Improving a minibinder against a FimD/PapC C-terminal domain

The starting design is a 71-residue minibinder that lays three strands and several loops against a FimD/PapC C-terminal domain-containing protein from Morganellaceae. All structures and binding effects described here are predicted by computation, and none has been measured.

Target: MKKGYKLLITLKTPDNKEIPLGAKATMGGDTEYLVSNFNTLYFIADKEKGDIRVTWKQDGNMQQCIIRYDITGTLPTNGIYITKLNCQREI

Starting design: SNEKYLYIFMVLDKDGEYLPLVIYAKSLESAKAKAKEVAEKNGLKFKGYIASDDSPLEGDGVALYTESELN

The predicted pose of the binder on its target:
């Protein structure tokens, strides 16, 4: 049984560009999650806060953005933490 | 085994708001069928699959999240 904080994140980008379906999300471990349709990411985190790095290729170039989340002191709904977060681009 | 998994889908309400729908089922196909049934009963449009997880769902095995829970 996996342990962790189940996050369901609706991703917002500052420039209104969509993150491609299948973009890879990780916190630096071997486990990767994929950004789904509807700019939605399901991610199981081992910490109440941290940075999720989202990466994808566009025209042969690696693109990335960072989701900074903090669910400290919040309660999940039916075991899932649902939130809307910016995915901040870095160059 | 008869293990069930958590499946997450997206539905659309009449006001154009996307709502997550979580279903605990034995397979993706049975979860999807249940999600479409739940959407129809609640006047929602089924939009698609998001993700799955092998962790147990708390509660009765179906959770439709409201607009207020998304913010």
């Amino acid at each position: 049984m996996k342990k962790g904080y189940k996050l369901l994140i609706t991703l917002k980008t500052p420039d209104n560009k969509e993150i491609p379906l299948g973009a890879k999300a990780t916190m630096g471990g071997d486990t990767e999650y994929l950004v789904s349709n509807f700019n939605t990411l399901y991610f199981i985190a081992d910490k109440e806060k941290g940075d999720i790095r989202v990466t994808w290729k566009q025209d042969g170039n690696m693109q990335q953005c960072i989701i900074r989340y903090d669910i400290t002191g919040t309660l999940p709904t039916n075991g899932i933490y649902i939130t809307k977060l910016n995915c901040q681009r870095e160059i | 085994s008869n293990e069930k998994y958590l499946y997450i889908f997206m539905v659309l309400d009449k006001d154009g708001e996307y709502l997550p729908l979580v279903i605990y089922a034995k397979s993706l196909e049975s979860a999807k069928a249940k999600a479409k049934e739940v959407a129809e009963k609640n006047g929602l449009k089924f939009k698609g699959y998001i993700a799955s997880d092998d962790s147990p769902l708390e509660g009765d095995g179906v959770a439709l999240y409201t607009e207020s829970e998304l913010n």

On the binder's strands, I8 packs on target L8 and Y42, P20 on target L8, and M10, Y18 and K47 on target F38. Binder E17 forms a salt bridge with target K84. In the loops, binder D53 hydrogen-bonds to target Y42, while binder Y65 and L70 rest on target I82.

Each mutant is built on and compared with the reference, the best design so far. Changes are always in the binder, and residues belong to the binder unless marked as the target's.

Mutant 1. M10I, E17D and Y65A together are predicted to be strongly deleterious. No reliable pose remains. Shortening E17 may strain its salt bridge, and alanine cannot match Y65's reach to target T77 and I82, but the three effects cannot be separated.

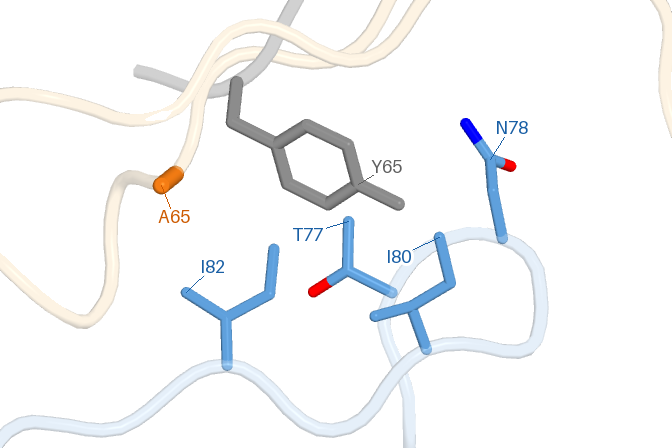
Y65A near target T77, N78, I80 and I82, with the old side chain gray, the new one orange and target residues blue. The close-ups each come from a single predicted structure, whose polar contacts are dashed; only those that persist from model to model count as bonds in the text.

Mutant 2. A51Q, L57E and Y65K are predicted to be beneficial. Q51 trades packing on target Y42 for a hydrogen bond to target S36. Where L57 only grazed target N78, E57 pairs with the positive charge of target K6. K65 gives up target T77 but packs on target I82 and hydrogen-bonds to its backbone. The binder shifts, bringing L6 onto target Y42 and letting Y24 and D60 bond to target N78, while K47 leaves target F38. The changes share the credit, and this becomes the reference.

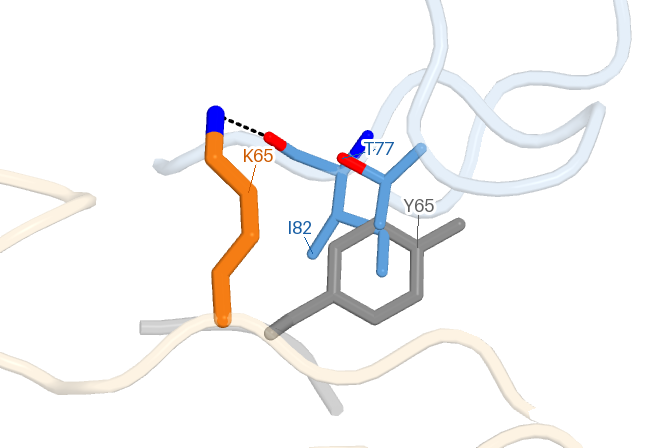
Y65K beside target T77 and I82, with the old binder laid onto the new pose.

Mutant 3. Combining Y24N with E57Q is predicted to be deleterious. Asparagine seems too short for tyrosine's hydrogen bond to the backbone of target N78, and uncharged Q57 reduces the salt bridge with target K6 to a hydrogen bond. Q51 and D60 also lose their bonds.

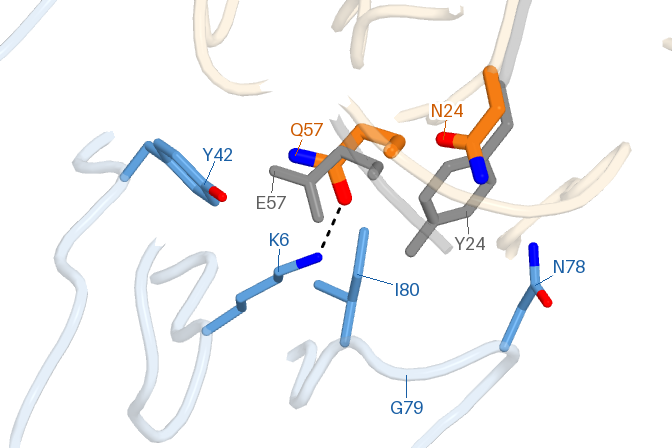
E57Q and Y24N near target K6, Y42, N78 and I80.

Mutant 4. L6V alone is predicted to be strongly deleterious, leaving no dependable pose. Leucine packs on both target Y42 and I80, and valine is probably too short to fill the space between them.

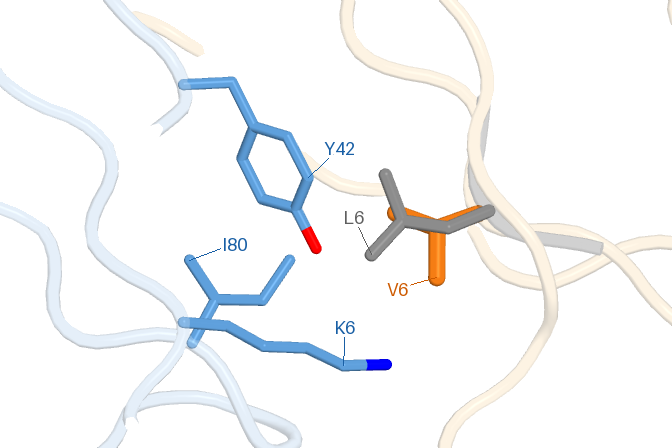
L6V beside target K6, Y42 and I80.

Mutant 5. The pair I8L and E58R is predicted to be strongly deleterious. The new leucine still packs on target L8 and Y42, and neither residue at 58 holds a steady contact. Q51 and L70 lose contacts while others appear, which does little to explain so large a drop.

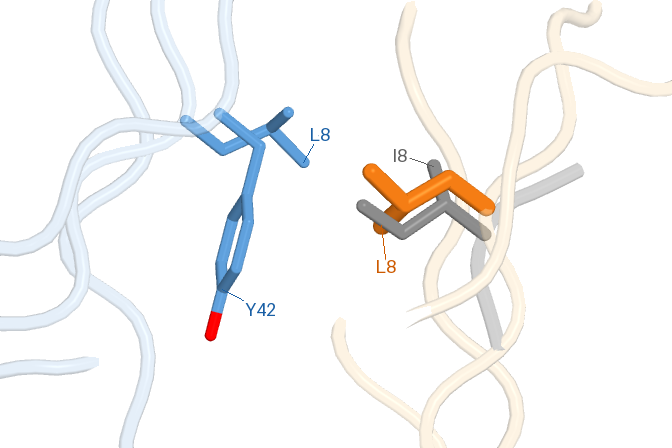
I8L against target L8 and Y42.

Mutant 6. M10D with A63F is predicted to be strongly deleterious, and the pose becomes uncertain. Aspartate would put a charge against the nonpolar ring of target F38, while phenylalanine may be too bulky where A63 meets target T77 and I80. Either could be responsible.

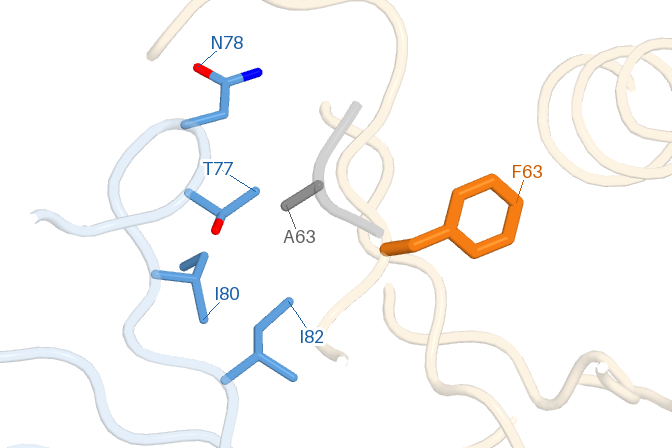
A63F near target T77, N78, I80 and I82, laid onto the earlier pose.

Mutant 7. The single change D60Y is predicted to be strongly deleterious, with no convincing pose. D60 bonds to target N78 through its backbone, which tyrosine could also do. Perhaps aspartate helps shape the loop that presents this bond.

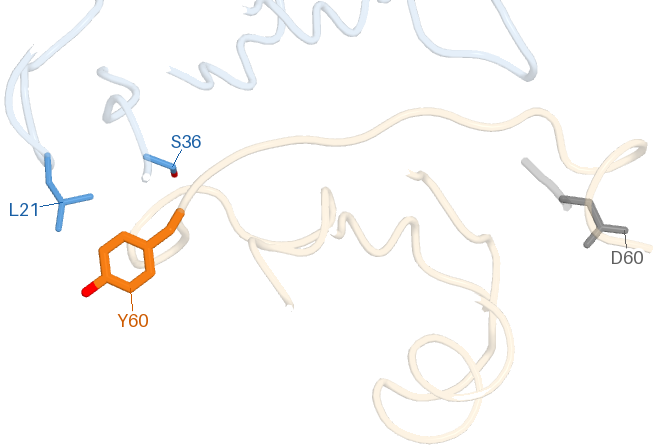
D60Y laid onto the earlier pose, with target L21 and S36 drawn.

Mutant 8. Taken together, S55E, D60K and A63Y are predicted to be strongly deleterious. The model again finds no settled pose. S55 has no steady contact to lose, so suspicion falls on replacing D60 and crowding position 63, both beside the target loop around N78.

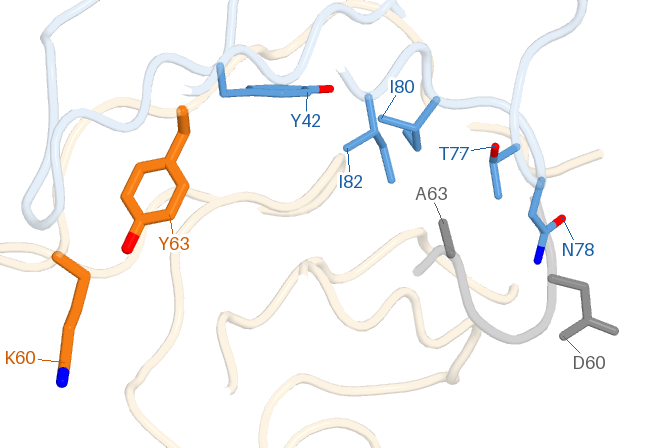
A63Y and D60K near target T77, N78 and I80, laid onto the earlier pose.

Mutant 9. P20Q is predicted to be strongly deleterious, and no trustworthy pose is found. Proline packs on target L8 and restricts its own backbone. Flexible, polar glutamine is likely a poor substitute in both roles.

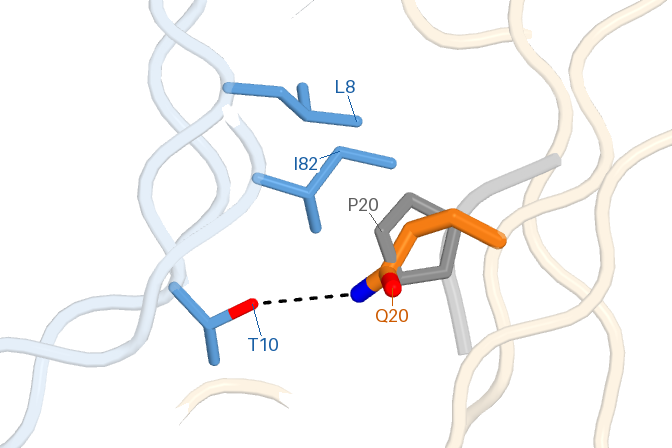
P20Q beside target L8, T10 and I82.

Mutant 10. M10L plus P20I is predicted to be strongly deleterious, also without a reliable pose. Both residues remain nonpolar, so hydrophobicity alone does not preserve the packing on target F38 and L8. Proline's shape may matter, though M10L could contribute.

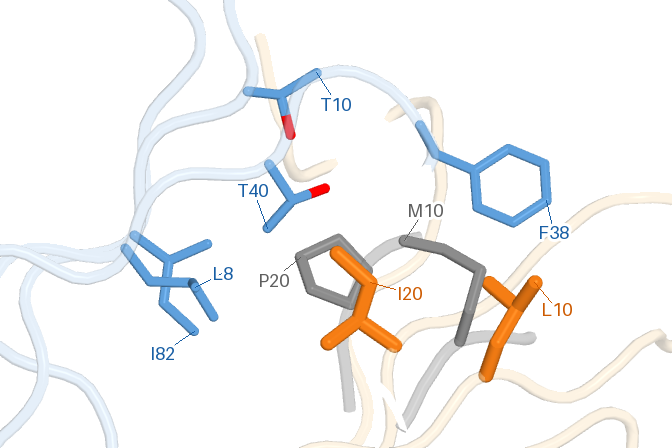
P20I and M10L near target L8, T10 and F38.

Mutant 11. The trio M10I, D53P and E57F is predicted to be deleterious. I10 still packs on target F38. P53 touches target Y42 but cannot hydrogen-bond to it, and F57 rests on target K6 without pairing with its charge. Losing these polar links plausibly outweighs the packing.

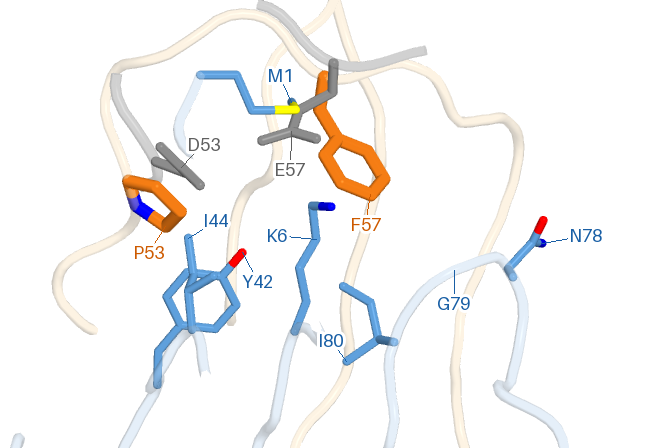
E57F and D53P near target K6, Y42, I44 and I80.

Mutant 12. Q51L and D53I are jointly predicted to be deleterious. Hydrogen bonds to target S36 and Y42 disappear as both new side chains pack on target Y42, with I53 also reaching target I80. The binder moves, gaining contacts through Y18 and K47, but L6 and I8 leave target Y42 and Y24 loses its bond.

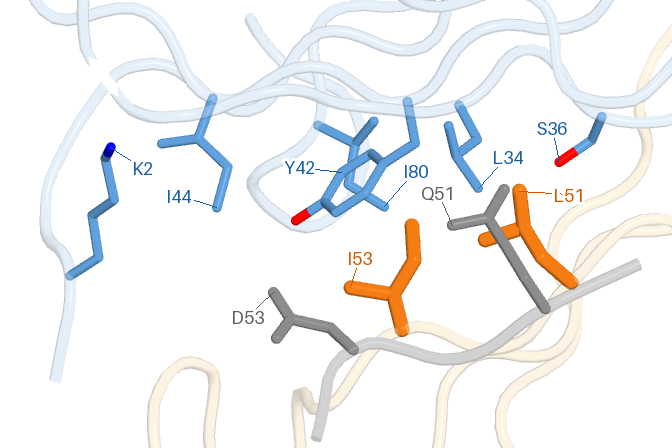
D53I and Q51L near target S36, Y42 and I80.

Mutant 13. M10A is predicted to be beneficial. Alanine still touches target F38, and K47 returns to that ring. A smaller side chain may let the ring settle closer among its neighbors. This mutant is the new reference.

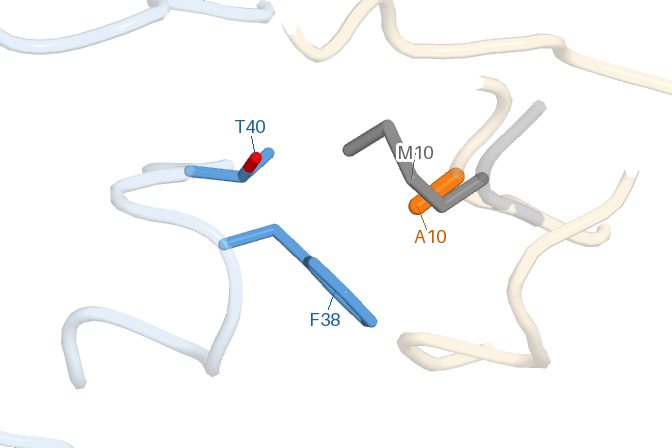
M10A beside target F38 and T40.

Mutant 14. L70V is predicted to be neutral. Valine loses leucine's packing on target I82 and T83, and E67 loses its salt bridge to target K84, while P20 gains contact with target I82. That may compensate, or the lost contacts may count for little. The reference keeps L70.

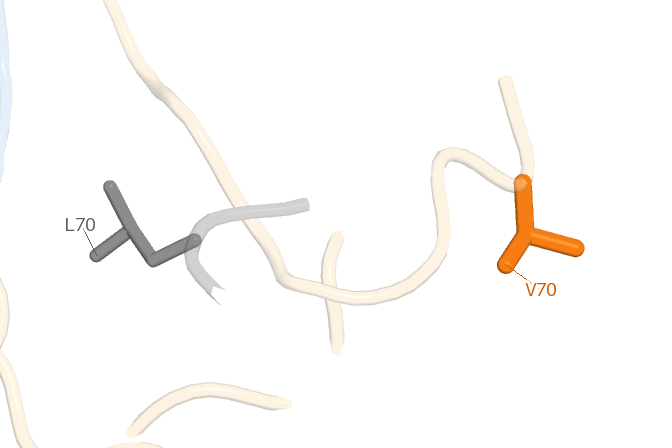
L70V with the old binder laid onto the new pose, and no target residue close enough to draw.

Mutant 15. K47Y, V62K and K65A are predicted to be strongly deleterious, yielding no credible pose. The original residues pack on target F38, make a backbone bond to target N78 and pack on target I82, respectively. Alanine at 65 also appears in mutant 1, but never alone.

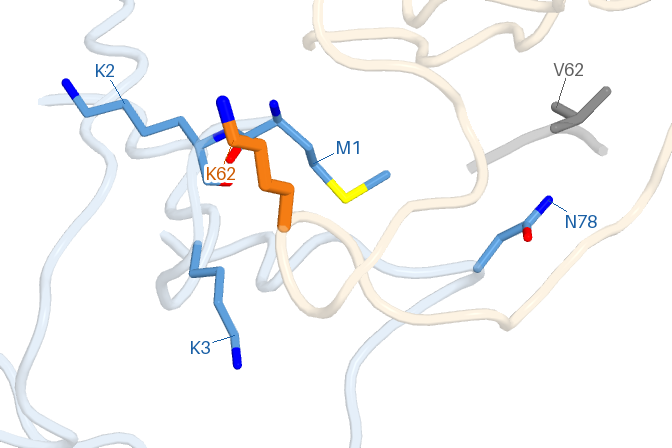
V62K laid onto the earlier pose, with target M1, K2, K3 and N78.

Mutant 16. The set E17L, Q51W and E67R is predicted to be deleterious. Position 17 only brushes target K84 before and after, while R67 loses the salt bridge to it, as like charges would suggest. W51 leaves target S36 for target Y42, and its bulk may explain why D53 loses contact with that tyrosine.

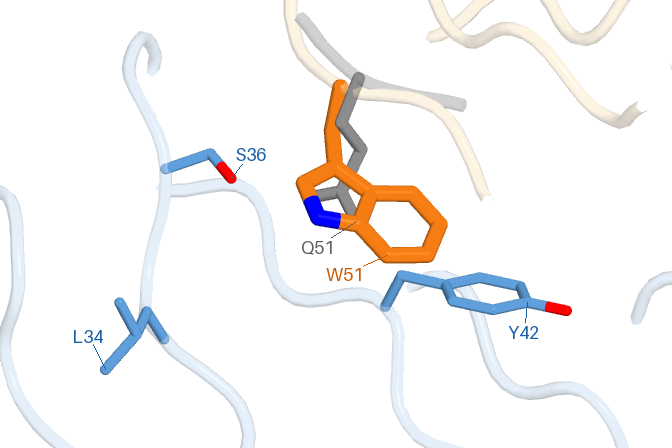
Q51W near target L34, S36 and Y42.

Mutant 17. Y24Q by itself is predicted to be strongly deleterious. Glutamine holds no steady contact, so the bond to the backbone of target N78 is lost, and D53 replaces E57 as the partner of target K6. As in mutant 3, an amide seems to lack tyrosine's rigid reach.

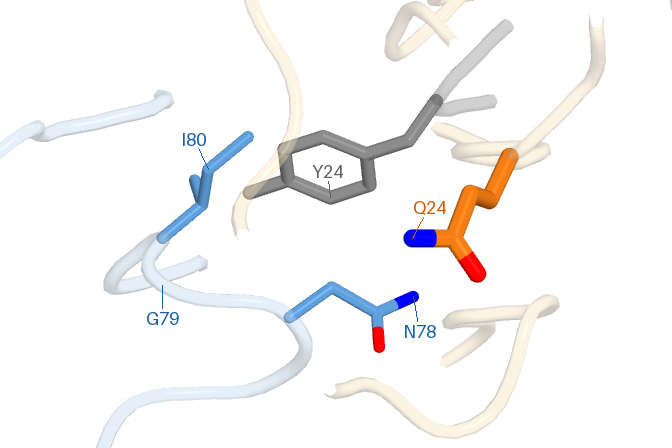
Y24Q near target N78, G79 and I80.

Mutant 18. I50L with Q51L is predicted to be beneficial. L50 keeps isoleucine's packing on target F38 and T40 and extends it to target S36 and N37. L51 exchanges the hydrogen bond to target S36 for packing on target Y42, and K47 leaves target F38. Unlike in mutant 12, D53 is retained, which may help, though neither change is tested alone. Both are kept.

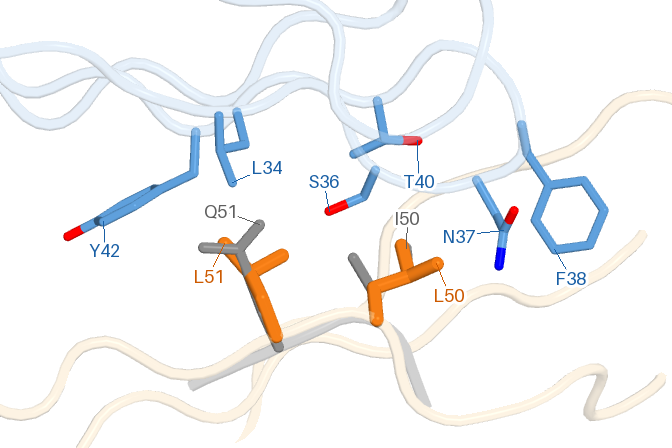
I50L and Q51L against target S36, N37, F38, T40 and Y42.

Mutant 18 is the best design overall. It carries M10A, I50L, A51L, L57E and Y65K, has a confidently modelled interface, and is predicted to bind far better than the start.

Final design: SNEKYLYIFAVLDKDGEYLPLVIYAKSLESAKAKAKEVAEKNGLKFKGYLLSDDSPEEGDGVALKTESELN

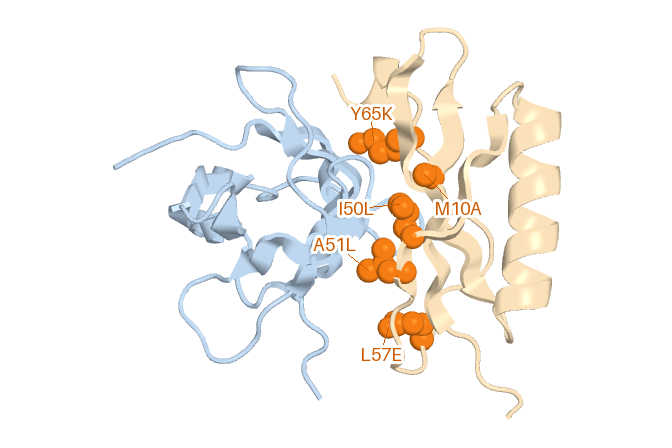
The final complex, target pale blue and binder pale orange, with side chains that differ from the start as orange spheres.

The predictions favor closely fitted nonpolar side chains over target L8, F38, Y42 and I80: leucine at binder position 6, isoleucine at 8, alanine at 10, proline at 20, and leucines at 50 and 51. Around these they favor polar partners: Y24 and the backbones of D60 and V62 for target N78, D53 for target Y42, an acid at 57 for target K6, and a long side chain at 65 for target I82. Acids at 17 and 67 complement target K84, though their value is less clear.

The clearest things to avoid are shortening L6 and replacing P20, Y24 or D60, since a single change at each is predicted to be strongly deleterious. Aromatics at 63, alanine at 65 and nonpolar residues at 53 or 57 also look unfavorable, but that evidence comes only from combined changes.